# Design review of a minibinder against a Brachyspira ADP-ribosylglycohydrolase family protein

The target, an ADP-ribosylglycohydrolase family protein from Brachyspira: MYDEYSNGNGSLMRILPIAFYIKKYFDCELFENSEVIEIIYNVSSLTHSHKRSLIACVIYTSIALNLINDMSIEEAISKGLKDSYNYYKNEKELDYYKRIFDADFKKLYEKEIKSSGYVVHTLEASIWILLNTLNYNDAVLKAVNLGDDTDTTAAVTGGLAGLYYGMDNMPSKWIYALINKELIMNICSKFFE

The starting design, an 88-residue minibinder: SRRRSRAIFRAFLRQSKSKALREVAEAIFEAGERGEDLASILEILERAGLNDPRLRSIGEQLWSRAEDPDDRVFAVALLAAIVALLGN

The two are predicted to dock like this:
Amino acid sequence: MYDEYSNGNGSLMRILPIAFYIKKYFDCELFENSEVIEIIYNVSSLTHSHKRSLIACVIYTSIALNLINDMSIEEAISKGLKDSYNYYKNEKELDYYKRIFDADFKKLYEKEIKSSGYVVHTLEASIWILLNTLNYNDAVLKAVNLGDDTDTTAAVTGGLAGLYYGMDNMPSKWIYALINKELIMNICSKFFE
Amino acid sequence: SRRRSRAIFRAFLRQSKSKALREVAEAIFEAGERGEDLASILEILERAGLNDPRLRSIGEQLWSRAEDPDDRVFAVALLAAIVALLGN
Repeated sequence: MYDEYSNGNGSLMRILPIAFYIKKYFDCELFENSEVIEIIYNVSSLTHSHKRSLIACVIYTSIALNLINDMSIEEAISKGLKDSYNYYKNEKELDYYKRIFDADFKKLYEKEIKSSGYVVHTLEASIWILLNTLNYNDAVLKAVNLGDDTDTTAAVTGGLAGLYYGMDNMPSKWIYALINKELIMNICSKFFE
Repeated sequence: SRRRSRAIFRAFLRQSKSKALREVAEAIFEAGERGEDLASILEILERAGLNDPRLRSIGEQLWSRAEDPDDRVFAVALLAAIVALLGN
């Protein structure tokens, strides 16, 4: 448990802007360019420099890039996980993520999915939710309903969900997803005030 | 384009839970839109107490790929987004 508080989930909330940098300059060749890995590590290390948190940021960014490149959710996650596994296969800290590499991870029951402030739990939850929902609103609502650190889980899940479920084929899908999120949150706040 | 960079920055800014960090992020983004150089932008961060060498390195890396004024605004938008989210 000591290592878990050194691996809070805050860096996952901050990494998504770097996906746009990578898209613009590197044609999504994340794992073949040390400059790309380095900037991901530098952003995480503003608050979280432990290898476990660094790995989470690379996995998350890889999935985000695949979504930016118009892959389906299942394809984006499958490819991001496969590429990250190959990159980190000799890294002992990857073992903390073993559940997400299991073929049956999607089939886990909701009660087996934790949504704490621990980076492993947050990444697991965001992936599981995306694999088990069919639209942006349900993904964010599922993240909120897991309990515990719901704001962070919703933000991390919503970042990826926004990339995929954003409005139509506009180049800035992520921007439209955030606009839609704000509209949904305004509607929800009217019901829960 | 500058329109896209502004939209990206505004989207991340809305997620920031820190008024102080939102104000710093807006200040550096506006400096970037005015065409100020990286040294000026990093000075704004330093005056705000954001002195982490990694943050400077991130700014330098983002800026190093910029070839024209619109690329520089893009670099600053991403840096400002990261700054806005530091308090979350």

The site is mostly helical, with a hydrophobic surface formed by target P17, F20, Y21, I39, V43 and L46. The binder covers it with L55, I58 and L62 from helix 4, F74, L78 and I82 from helix 5, and F12 from helix 1. Binder R65 and D71 form salt bridges with target E35 and K24, respectively, and the backbone of binder L85 and L86 hydrogen-bonds to target R14.

All structures and binding effects described here are computed; none is a laboratory measurement. Each variant is made from and compared with the template, the best design up to that point. Mutations are always in the binder, and target residues are identified as such.

1. F12Y+A66I is predicted to be strongly deleterious. F12 lies against target L16, P17 and F20, whereas tyrosine keeps only P17, perhaps because its hydroxyl suits this nonpolar patch poorly. Loop residue A66 grazes target Y25, and isoleucine finds no lasting contact there. Either mutation could be responsible, and the starting design remains the template.

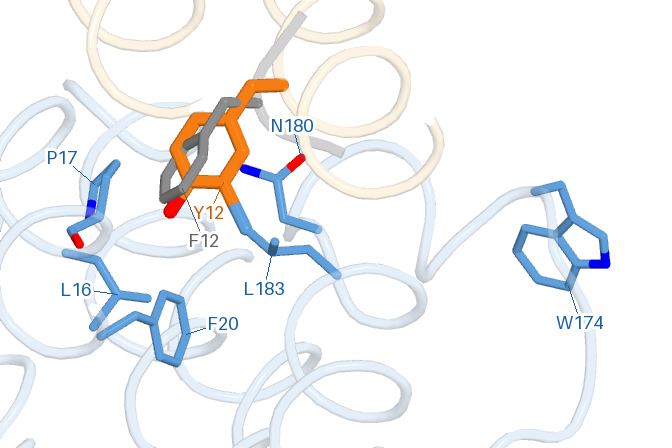
F12Y beside target L16, P17 and F20, with the old side chain in gray, the new one in orange and target residues in blue. The close-ups each come from a single predicted structure, whose polar contacts are dashed; the text follows the consensus of the predictions, so the two can differ.

2. A7R+F12M is predicted to be beneficial and becomes the template. M12 keeps target P17 and trades L16 and F20 for R14, while position 7 has no steady partner before or after. The binder shifts, bringing S5 onto target F20 and F9 onto target P17 and F20, although Q61 loses its hydrogen bonds. A flexible methionine may let helix 1 settle better than a rigid ring does, but its effect cannot be separated from that of A7R.

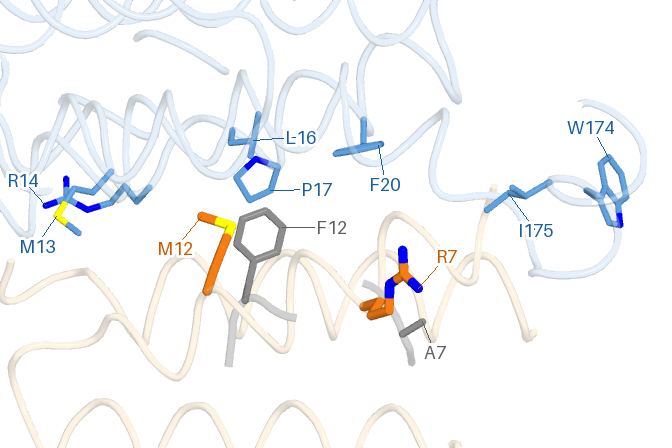
F12M and A7R, with target residues including R14, L16, P17 and F20.

3. A11R+I58V is predicted to be deleterious. R11 gives helix 1 a new hydrogen bond to the backbone of target G159, and the smaller valine in helix 4 still meets target N42, V43 and L46. However, the binder moves and the S5 and F9 contacts with the target disappear, a loss that may outweigh the added bond.

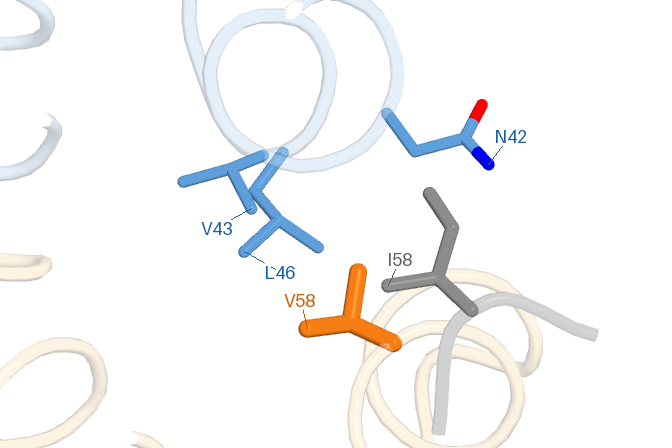
I58V with target N42, V43 and L46.

4. For D71Y+L78R, the predicted effect is strongly deleterious, and the binder cannot be placed reliably. In the template, these helix 5 residues supply a salt bridge to target K24 and packing against target P17, respectively. Removing the acid and putting a charge on a hydrophobic surface are both plausible causes.

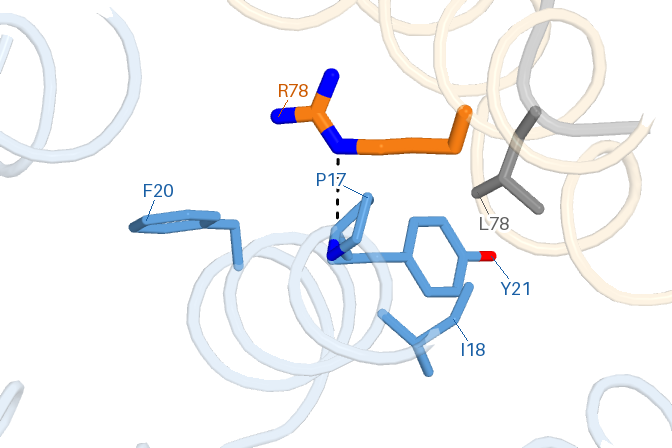
L78R with target P17, I18, F20 and Y21.

5. R2E+A81G is predicted to be highly deleterious. Glutamate removes a positive charge from near target K24 but gains no stable partner. Glycine gives up the light touch of A81 on target P17 and may loosen helix 5. The binder repositions, losing the packing of S5 and F9.

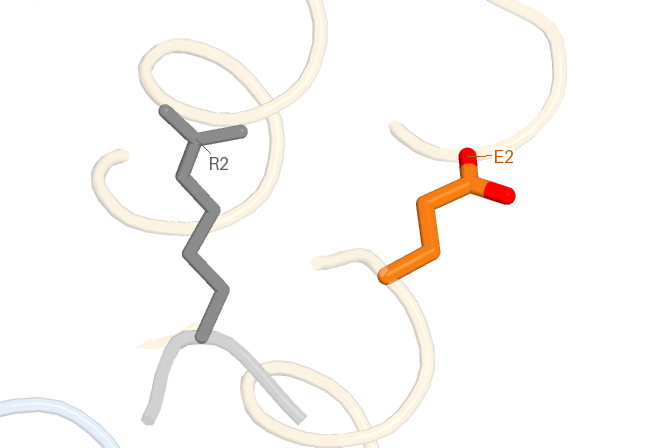
R2E, with the old binder laid onto the new pose and no target residue near enough to draw.

6. G32A+I58L is predicted to be deleterious. Position 32, in helix 2, makes no regular target contact in either form. I58 spans target N42, V43 and L46, but leucine reaches only V43, and the shifted binder loses its S5 and F9 contacts. Since the two side chains are the same size, isoleucine's branching may be what fits here.

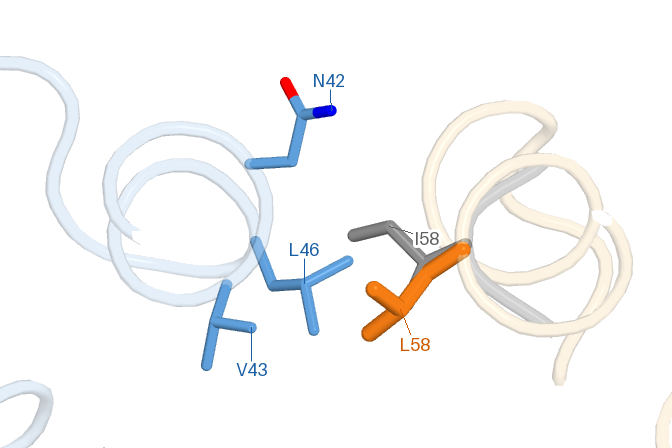
I58L alongside target N42, V43 and L46.

7. The prediction for L55A+L85E is strongly deleterious, with no dependable bound structure. In the template, L55 rests on target L46, while L85 lies along target R14 and hydrogen-bonds to it through the backbone. Glutamate might seem a natural partner for arginine, but both mutations remove nonpolar surface, which probably matters more.

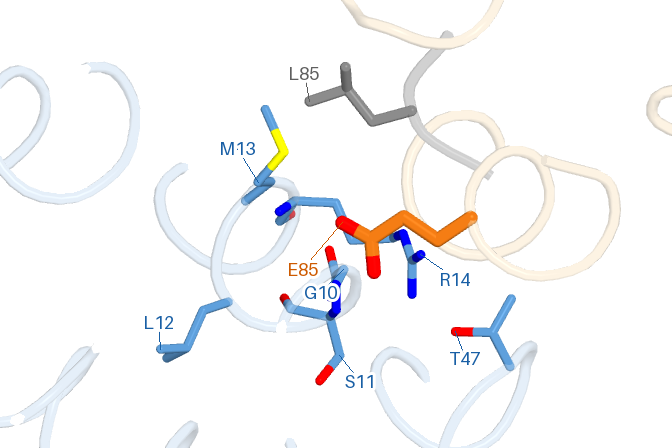
L85E laid onto the template's pose, near target G10, M13, R14 and T47.

8. Q61W+L86E is predicted to be severely deleterious and yields no trustworthy pose. Q61 normally leans on target I39, and L86, in the C-terminal loop, on target L46. Tryptophan may crowd the helix 4 interface, and a carboxylate is likely a poor neighbor for the target's leucine.

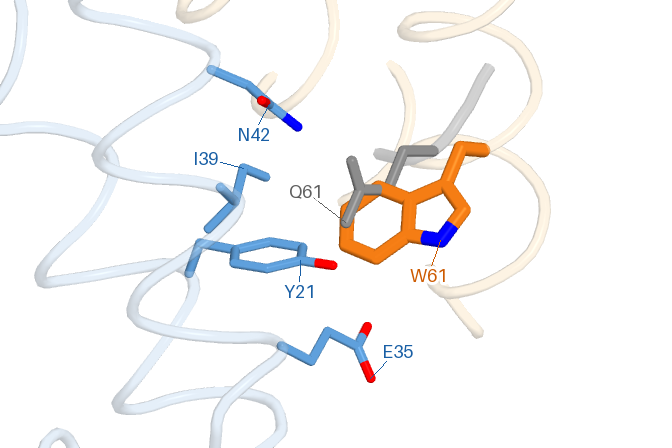
Q61W superimposed on the template's pose, with target Y21, E35, I39 and N42.

9. Q15L+L85I is predicted to be strongly deleterious. Q15 brushes target M13 and A155, and leucine brushes only A155. I85 preserves the packing and backbone hydrogen bond with target R14 and adds target M13. These local changes do not explain so large a drop, though the accompanying loss of S5 and F9 packing may contribute.

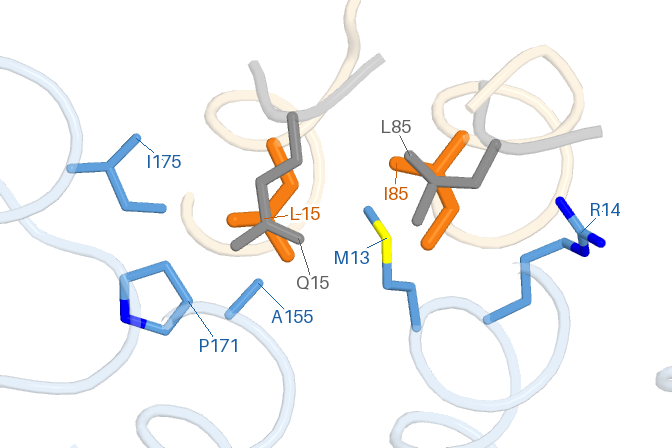
Q15L and L85I with target M13, R14 and A155.

10. With L55V+A66L, the predicted effect is highly deleterious and the binder's placement becomes uncertain. Valine shortens the side chain that reaches target L46, while leucine adds bulk where A66 only skims target Y25. Both positions have now changed in more than one unfavorable variant, but never alone.

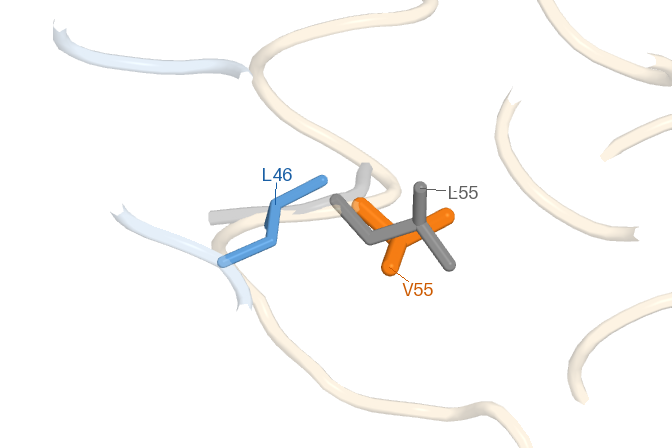
L55V laid onto the template's pose, beside target L46.

11. L13I+L85S is predicted to be strongly deleterious. Binder position 13 has no persistent target contact with either residue. Serine keeps the contact and backbone hydrogen bond with target R14, yet the pose changes and S5 and F9 leave target F20. The backbone bond alone seems insufficient: leucine's shape may matter at 85, or L13I may disturb helix 1.

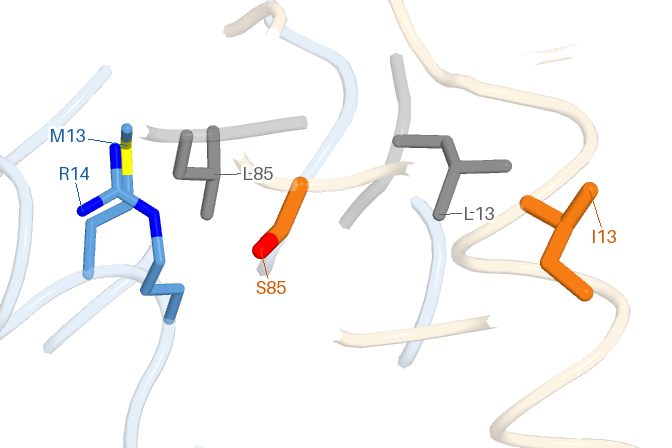
L85S and L13I with target M13 and R14.

12. D71E+A81L is predicted to be severely deleterious. The longer acid still touches target K24 and hydrogen-bonds to target Y25, but the salt bridge is gone. L81 sits more fully on target P17 than alanine does, while the binder shifts, F9 loses that proline, and S5 and I8 lose target F20. Added bulk on helix 5 may compete with helix 1 for this surface.

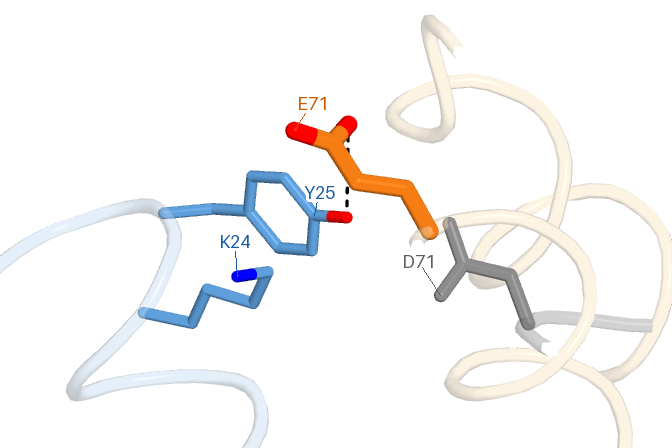
D71E with target K24 and Y25.

13. I8V+R54Y has a strongly deleterious predicted effect. Tyrosine spreads over target N42, S45 and L46 but lacks arginine's hydrogen bond to the target S45 backbone. V8 loses target F20 and only grazes target I187, and the S5 and F9 contacts vanish as the binder moves. Broader packing by helix 4 apparently does not repay these losses.

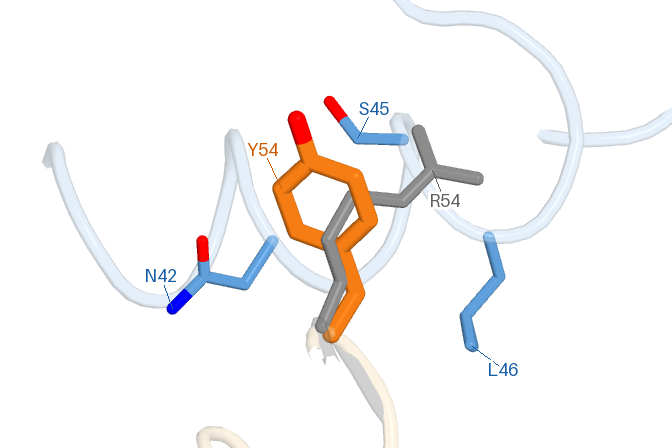
R54Y with target N42, S45 and L46, the old binder laid onto the new pose.

14. L62W+R65W is predicted to be highly deleterious, leaving no reliable model of the complex. In the template, L62 contacts target Y21, and R65 lies against target Y21, Y25 and F26 while pairing with target E35. The neighborhood is aromatic, but two tryptophans probably overfill it, and neither can replace the salt bridge.

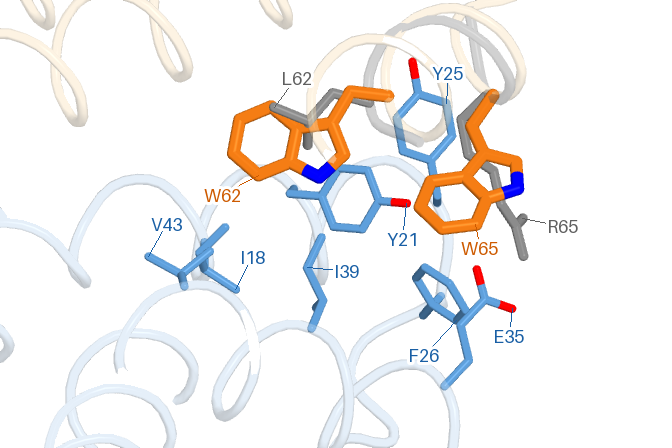
R65W and L62W laid onto the template's pose, with target Y21, Y25, F26, E35 and I39.

15. L55F+L62I is predicted to be strongly deleterious. F55 retains target L46, and I62 adds target I39 to its contact with Y21. The binder shifts, with D52 and R54 gaining contacts while S5, I8 and F9 lose them. Reshaping the face of helix 4 may tilt helix 1 out of position.

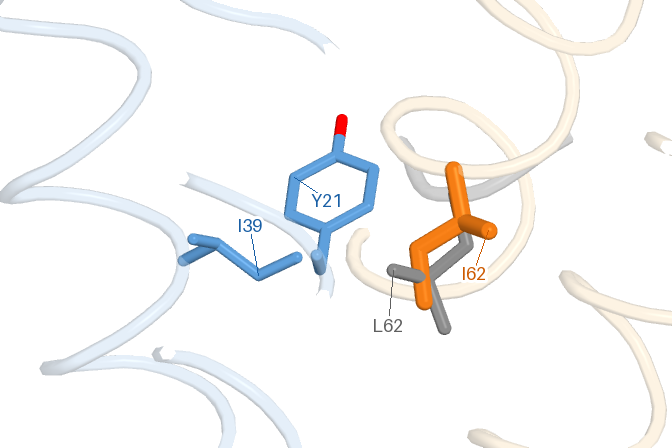
L62I with target Y21 and I39, the old binder superimposed on the new pose.

16. R2D+A11R is predicted to be beneficial, and both mutations are carried forward. Aspartate turns a like-charge encounter with target K24 into a salt bridge, and R11 reaches target M167 where alanine had no steady partner. M12 lets go of target R14, but S5 and F9 stay in place. The charge pairing is a plausible source of the gain, though it is not isolated. Context seems important, since A11R in variant 3 and an acid at position 2 in variant 5 both accompany worse predictions.

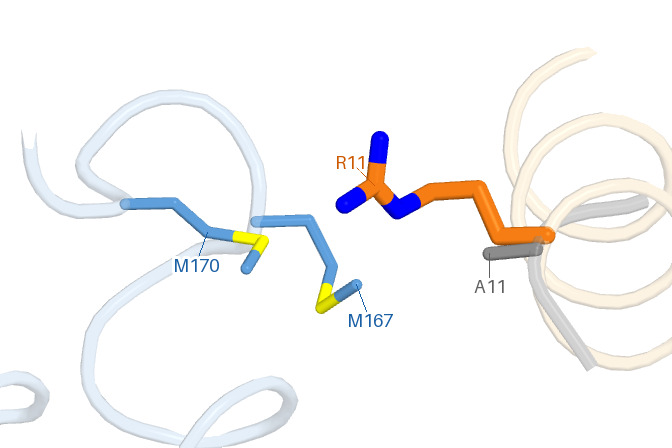
A11R with target M167 and M170.

17. Q15M+D52T is predicted to be strongly deleterious. Methionine turns glancing contacts with target M13 and A155 into fuller packing, while threonine loses the faint contact of loop residue D52 with target L46. Elsewhere, the D2 salt bridge breaks, S5 leaves target F20 and F9 leaves target P17. The closer fit at position 15 may come at the expense of the start of helix 1.

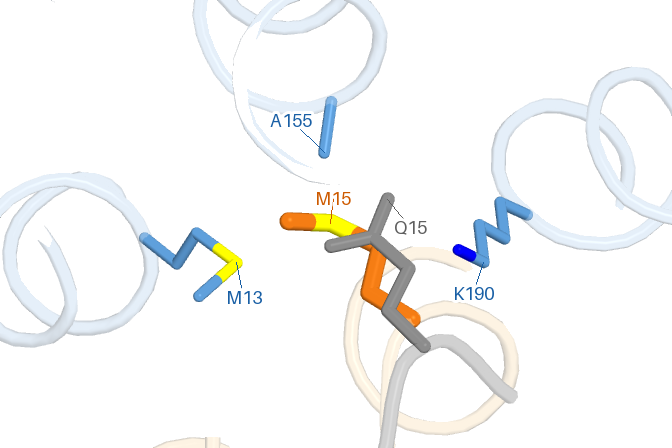
Q15M with target M13, A155 and K190.

The best design is variant 16, which carries R2D+A7R+A11R+F12M relative to the start: SDRRSRRIFRRMLRQSKSKALREVAEAIFEAGERGEDLASILEILERAGLNDPRLRSIGEQLWSRAEDPDDRVFAVALLAAIVALLGN

It is predicted to improve on the starting design, and its interface is modelled with confidence. In this complex, binder R7 also forms a salt bridge with target D168, and binder K17 hydrogen-bonds to target T152.

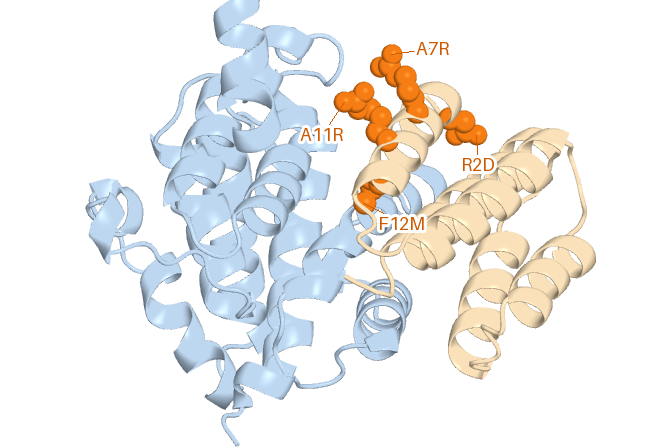
The final complex, with the target in pale blue, the binder in pale orange and side chains that differ from the start as orange spheres.

The predictions favor a binder that seats helix 1 on target P17 and F20 while keeping the original faces of helices 4 and 5. On helix 1, that means small S5, hydrophobic I8 and F9, and flexible M12, supported by an aspartate at 2 for target K24 and arginines at 7 and 11 for target D168 and M167. After variant 2, every deleterious variant with a reliable pose loses the S5 contact and some or all of the F9 packing.

On helices 4 and 5 and the tail, the favored side chains are aliphatic and specific in shape: leucines at 55 and 86 for target L46, isoleucines at 58 and 82 for target V43, leucines at 62 and 78 for target Y21 and P17, and leucine at 85 for target R14. Aromatic F74 covers target F20 and Y21. R54 bonds to the target backbone, and R65 and D71 match the charges of target E35 and K24.

The predictions disfavor charged or polar replacements for the interface leucines, large aromatics on helix 4, and extra local packing that displaces helix 1. Even conservative swaps at 55, 58, 62, 71 and 85 appear in deleterious variants. Because every variant pairs two mutations, these preferences are inferences from the overall pattern.